Client: The target is glutathione peroxidase: MTAETTLHDFTATTLTGGDQPLDAYAGQVVLVVNTASQCGLTPQYAGLEELWQTYRDRGFVVLGFPCNQFGGQEPGTEEQIATFCETSYGVTFPMFAKVDVNGRDAHPLFAWLRQEKGGLLGDRIKWNFTKFLVSRDGRVIQRYAPQTAPADLAGDIEAALAAAPETASEAAPDAGSDSTPDA

The starting minibinder is: MEERLRELYEQFKEEYEEIYDDYLEAKKKNISEKIYRLYSFLFYELISAFIRKLIEIIEEELQ

Backbone model:
């Protein structure tokens, strides 16, 4: 059976340089966020950590992707980014190596996320702390604007966690047709 | 200093033009308070980023 592309088809480089296949997160609800250390929204790291701590034992994870494409607000090395996240905000959720999210050199994950959930005028990511909520089976549920505070996602996270992953043991199917449009 | 400031200005100009073009397209398709708030936020963030970088360059060059 040929399945549509999901989150679990991608690999990303961790902040320490290792390759992390994202199928490691199969069965979990995932929040993917492009981040920056020098942004007016950087305090959102605290809210993201709070979501992570609140929901981690229920099958939720936050994946942070530093990005320097918006105002040059993530200029540092991966080592500097790691230090900042730990010391300034106590971040414990997985962080990844710096990526581009727009343009020809965009990381394939973000090219896919944008295609699955576009914004108001197409799929381009518009600023730091844009968020994508992904279901347990790797399909994009929703995209959130930079201004949306992490705490405001709690209801959608609860709903995504409540969705039954009955088919976790099945390799096949056709859940009776496409559960989402051309996502 | 001059070269760094010129590079910063060119980056700011490019990002400003992209956001402004997006704003014009959004305004054509959907005039709402949500659109104005989003783009006001984006412009504010870009200007803040520019000013922060400008101050950093000046401070570094004057040390």
């Amino acid at each position: 059976m040929t399945a549509e592309t999901t989150l679990h088809d991608f690999t990303a480089t961790t902040l320490t340089g290792g390759d992390q296949p994202l199928d490691a997160y199969a069965g979990q609800v995932v929040l993917v966020v492009n981040t920056a250390s020098q942004c007016g929204l950087t305090p959102q790291y605290a809210g993201l950590e709070e979501l992570w701590q609140t929901y981690r034992d229920r099958g939720f994870v936050v994946l942070g992707f530093p990005c320097n494409q918006f105002g040059g607000q993530e200029p540092g090395t991966e080592e500097q980014i790691a230090t900042f996240c730990e010391t300034s905000y106590g971040v414990t959720f997985p962080m990844f190596a710096k990526v581009d999210v727009n343009g020809r050199d965009a990381h394939p994950l973000f090219a896919w996320l944008r295609q699955e959930k576009g914004g108001l005028l197409g799929d381009r990511i518009k600023w730091n702390f844009t968020k994508f909520l992904v279901s347990r089976d790797g399909r994009v549920i929703q995209r959130y604007a930079p201004q949306t505070a992490p705490a405001d996602l709690a209801g959608d996270i609860e709903a995504a966690l409540a969705a039954a992953p009955e088919t976790a043991s099945e390799a096949a199917p056709d859940a009776g047709s496409d559960s989402t449009p051309d996502a | 200093m001059e070269e760094r400031l010129r590079e910063l200005y060119e980056q700011f100009k490019e990002e400003y033009e992209e956001i402004y073009d997006d704003y014009l397209e959004a305004k054509k398709k959907n005039i709402s308070e949500k659109i104005y708030r989003l783009y006001s936020f984006l412009f504010y963030e870009l200007i803040s980023a520019f000013i922060r970088k400008l101050i950093e360059i000046i401070e570094e060059e004057l040390q």

Consultant: All structures and binding effects here are computed estimates, and none has been tested by experiment.

Client: Binder E15 rests against target F70 and hydrogen-bonds to the G71 backbone, while binder L46 packs against target W127. Where does E15T with L46Y stand relative to the starting design?

Consultant: Far behind in predicted binding, with no reliable pose. Threonine may be too short to reach G71, and tyrosine may crowd W127.

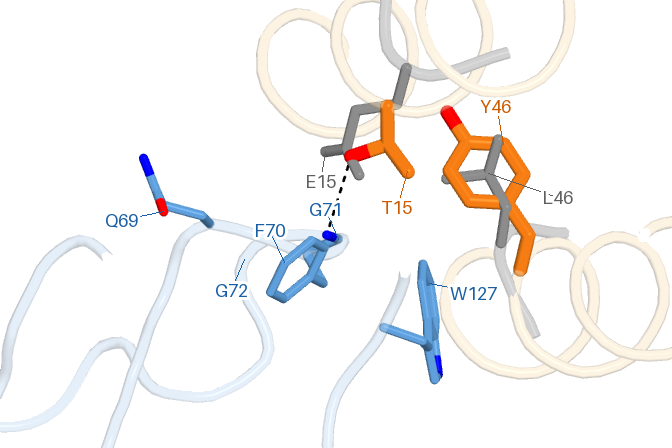
E15T and L46Y near target F70, G71 and W127, with old side chains gray, new ones orange and target residues blue. Throughout, dashed lines are the polar contacts of just the one model drawn; the text follows the consensus of the predictions, so the two can differ.

Client: What is the expected outcome of E15A with L46R, at those same contacts?

Consultant: Probably much diminished binding, and the placement is uncertain. Alanine has no side-chain hydrogen bond to offer, and arginine puts a charge where leucine gave a nonpolar contact.

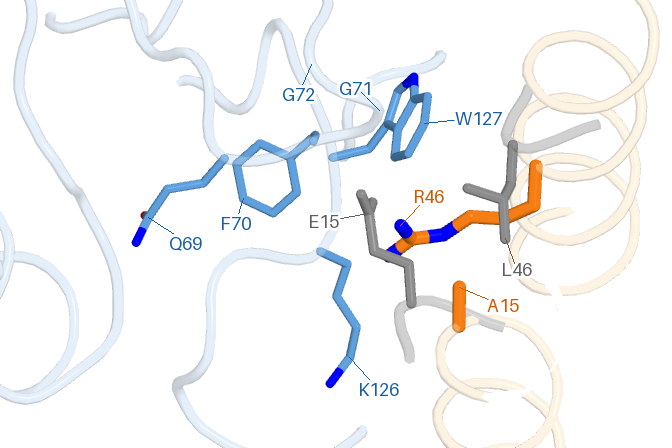
E15A and L46R near target F70, G71, K126 and W127.

Client: Binder L42 lies against target K126 and W127, and binder A49 against target G71 and Q73. Would L42A with A49L be an upgrade?

Consultant: No, a large predicted downgrade, without a dependable pose. Shrinking 42 may leave a gap, while enlarging 49 may push against the target's loop.

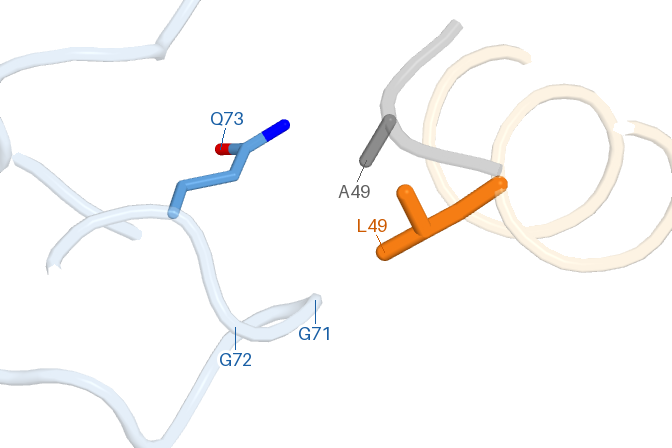
A49L beside target G71, G72 and Q73.

Client: Binder L38 grazes target Q147. Does L38Q, paired with L46Y at the W127 contact, gain or lose affinity?

Consultant: It loses predicted affinity, and its pose is uncertain. Two losing steps share L46Y, which casts suspicion on tyrosine without isolating it.

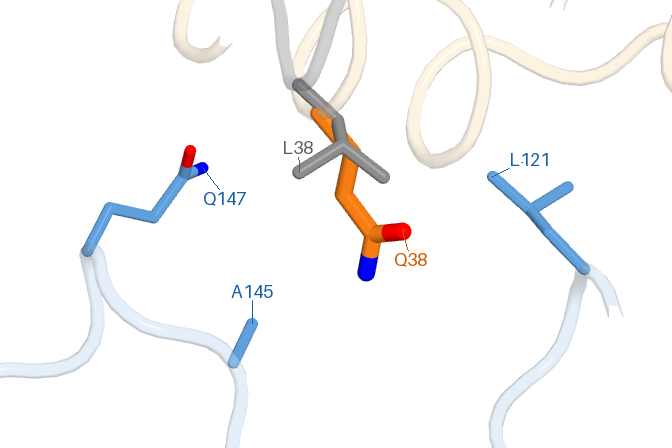
L38Q near target L121, A145 and Q147.

Client: Binder K29 has no steady contact, and A49 sits against the target's G71 loop. What's the outcome of K29Y with A49R?

Consultant: A large predicted reduction, with no convincing pose. Both larger residues at 49 appear in losing variants, suggesting limited room there.

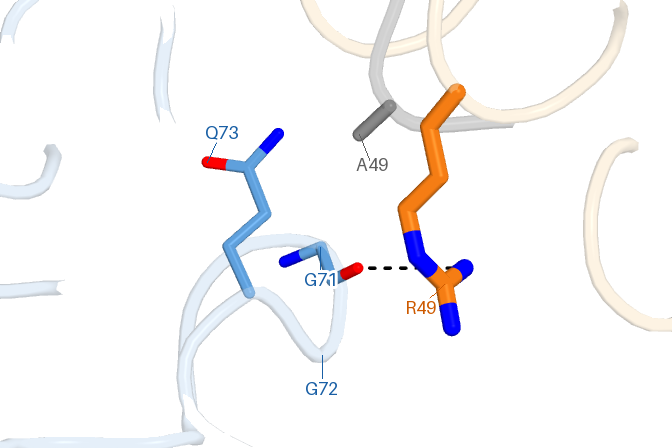
A49R beside target G71, G72 and Q73.

Client: Binder E18 forms a salt bridge with target R124. Where does E18Q stand when joined by E15Q at the G71 contact and L42E at K126 and W127?

Consultant: Behind the running best, still the starting design, in the predictions. Binder Q15 hydrogen-bonds to the target's Q69 and G71 backbones, and E42 keeps leucine's partners, but Q18 only packs against R124. Contacts also shift around target L120 and L121. Losing the charge pair, or placing an acid beside W127, may be the cost.

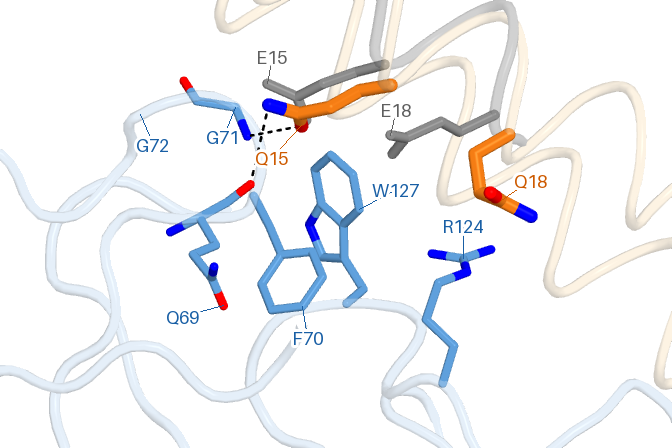
E15Q and E18Q near target Q69, F70, G71 and R124.

Client: Binder D22 forms salt bridges with target R124 and K126. Binder F41 packs against target L41, W127, P146 and Q147, and binder K53 hydrogen-bonds to target Q38 and the G72 backbone. What is expected of D22Q, F41K and K53Y together?

Consultant: Probably far weaker binding, with no trustworthy pose. This step removes an acid, an aromatic contact and a flexible hydrogen-bond donor at once, so the blame cannot be apportioned.

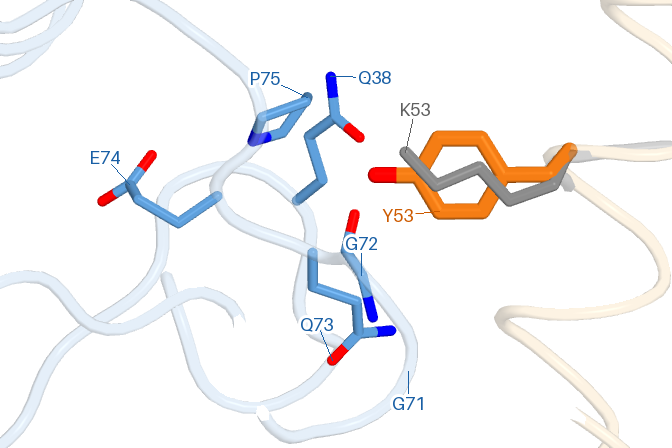
K53Y near target Q38 and G72, with the variant laid onto the earlier design's pose.

Client: Suppose we combine E25D, at a binder position with no stable contact, and L46A at the W127 contact. An upgrade?

Consultant: No, a modelled downgrade. Binder D25 still has no steady partner, and A46 only brushes W127. Binder E15 now touches that tryptophan, but probably cannot replace leucine's nonpolar packing.

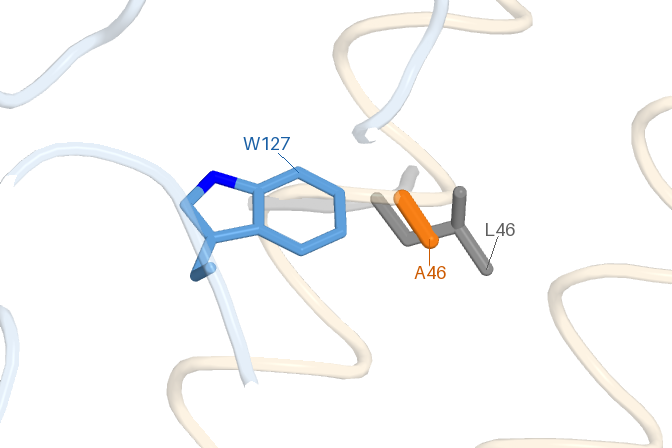
L46A beside target W127.

Client: Binder E45 hydrogen-bonds to the target's G40 backbone and lies against W127, while binder L38 skims Q147. Does L38M with E45M gain or lose affinity?

Consultant: It gains predicted affinity and becomes the running best. Binder M45 packs against G40 and W127, and both M38 and Y39 meet target L121, though binder F41 loses W127. Flexible, nonpolar methionine may suit these surfaces well enough to outweigh the lost hydrogen bond. Neither change can take sole credit.

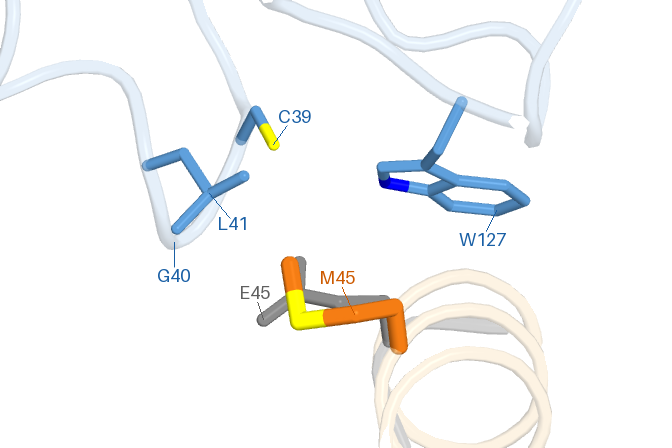
E45M near target G40, L41 and W127.

Client: Neither R37 nor F50 of the binder touches the target steadily. What's the outcome of R37K with F50Y?

Consultant: A predicted improvement, so both carry forward. Binder K37 remains without a steady contact, while Y50 packs against target G71. Tyrosine's extra reach toward the exposed glycine backbone is a plausible explanation, though the changes come as a pair.

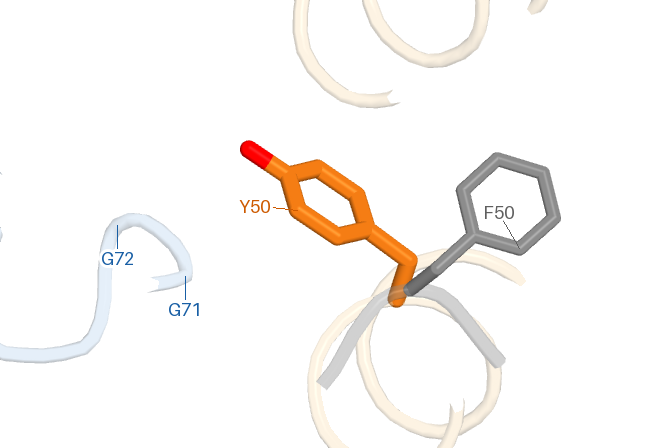
F50Y beside target G71 and G72.

Client: Binder M45 and L46 both touch target W127, and Y50 touches G71. Where does the M45G, L46I and Y50Q variant stand?

Consultant: Far behind the running best in the predictions, with no reliable placement. Glycine removes a side chain and tends to destabilize helices, isoleucine branches closer to the backbone, and glutamine lacks the ring. Any of these could contribute.

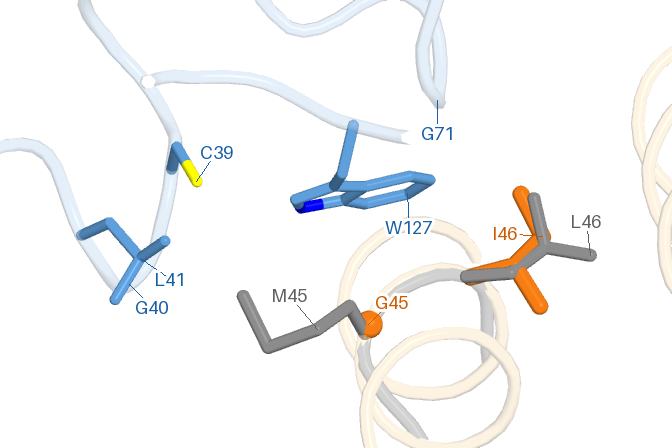
M45G and L46I near target G40, L41, G71 and W127.

Client: Binder A26 contacts target L121. What is expected of A26F, together with L46M at W127?

Consultant: Probably diminished binding. Both new residues keep those partners, and binder K34 and M38 reach target L120. However, binder D22 loses its bridge to R124, and L42 loses W127. The altered bulk may shift how the helices sit.

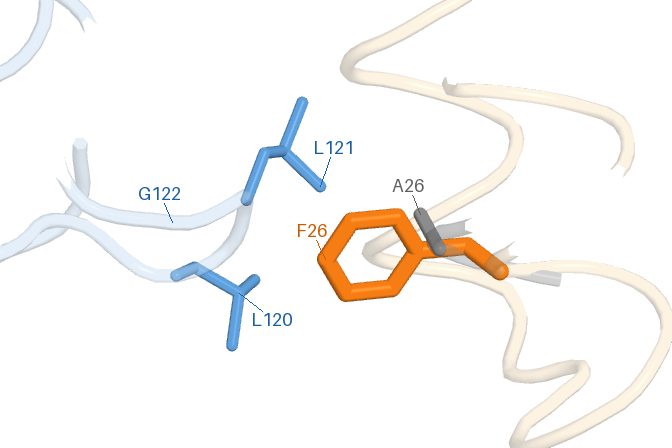
A26F near target L120, L121 and G122.

Client: Binder E18 pairs with target R124, and D22 with both R124 and K126. Would E18D with D22F be an upgrade?

Consultant: No, a computed downgrade. Binder D18 keeps its salt bridge, but F22 merely packs against K126, and binder A26 and I35 lose target L121. A ring probably substitutes poorly for an acid between two positive side chains.

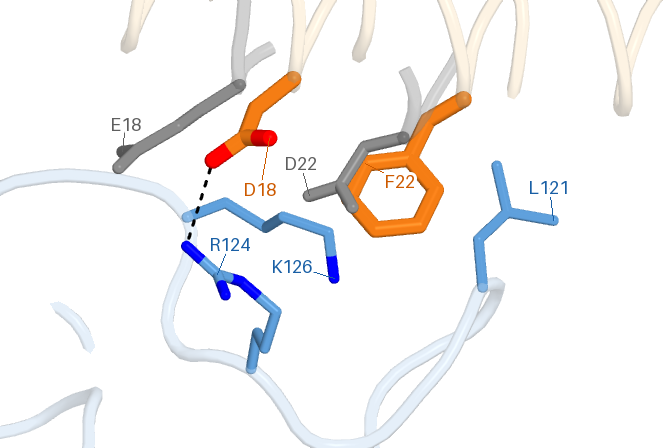
E18D and D22F near target L121, R124 and K126.

Client: Does D22N, at those same salt bridges, gain or lose affinity alongside K34E, where the binder's lysine has no steady contact?

Consultant: It loses a great deal of predicted affinity, and the pose is uncertain. Asparagine is close to aspartate in shape but neutral. Every neutral replacement at 22 belongs to a losing variant, suggesting that charge matters.

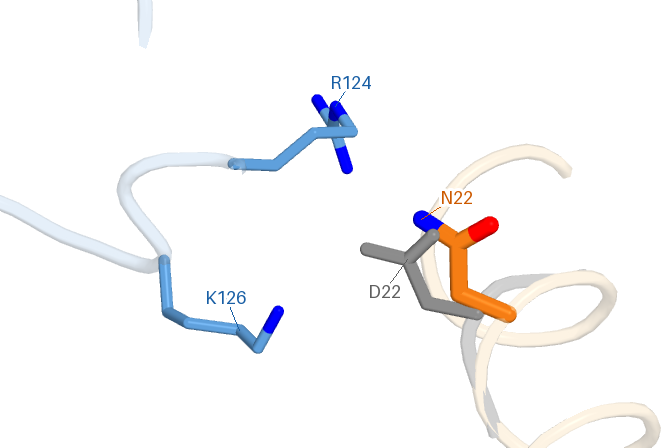
D22N near target R124 and K126, with the variant laid onto the earlier design's pose.

Client: Binder K34 lacks a steady partner, Y39 grazes target K126, and R52 now hydrogen-bonds to the target's Q38 backbone. What's the outcome of K34E, Y39F and R52E?

Consultant: A predicted improvement, and all three are kept. The new contacts are faint: E34 with target L120, F39 with L121, and E52 with Q38 and Q73. Binder D22 adds packing against L121 and K126, and I35 against L120, while L42 loses W127. The contacts don't clearly explain the gain. K34E is tolerated here, which points toward D22N in the previous step.

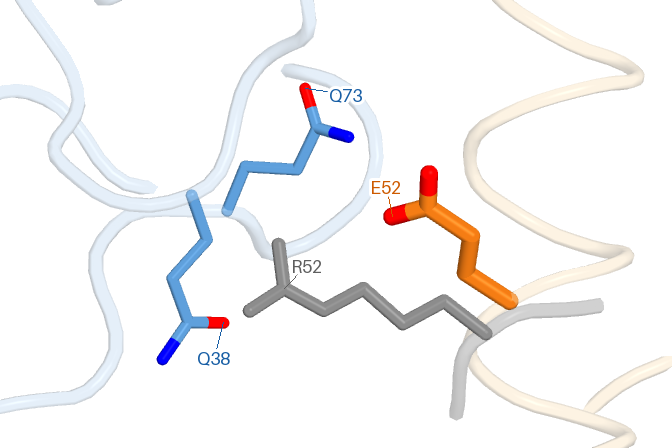
R52E near target Q38 and Q73.

Client: Which design is best overall?

Consultant: That one, carrying K34E, R37K, L38M, Y39F, E45M, F50Y and R52E. Its modelled interface is confident, and it is predicted to bind far better than the start: MEERLRELYEQFKEEYEEIYDDYLEAKKKNISEEIYKMFSFLFYMLISAYIEKLIEIIEEELQ

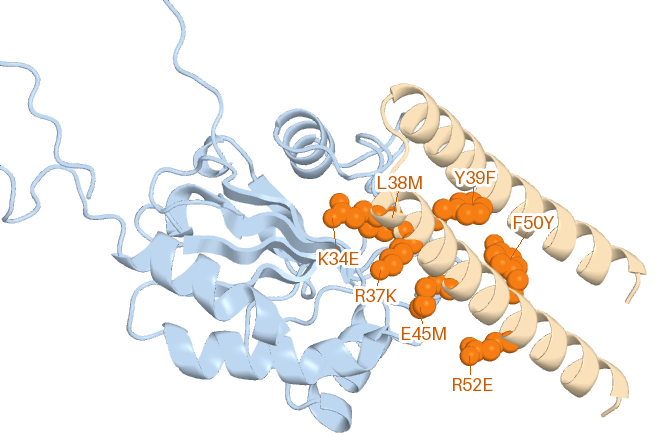
The final complex, with the target pale blue, the binder pale orange and side chains that differ from the start as orange spheres.

Client: What does this target want from a binder?

Consultant: The predictions favor nonpolar packing around target W127, from binder M45, L46 and A49, with F41 against target P146 and Q147. Binder A26, I35 and M38 cover the target's L120 and L121 patch. An acid at binder 22 pairs with target R124 and K126, and binder L42 packs against that lysine. Along the target's glycine-rich loop, binder E15 and K53 supply hydrogen bonds to the backbone, and Y50 adds a ring against G71.

The predictions argue against neutralizing binder 22, enlarging 49, replacing leucine at 46, or stripping side chains from the W127 contact. Since every step combines changes, each single-position preference remains an inference.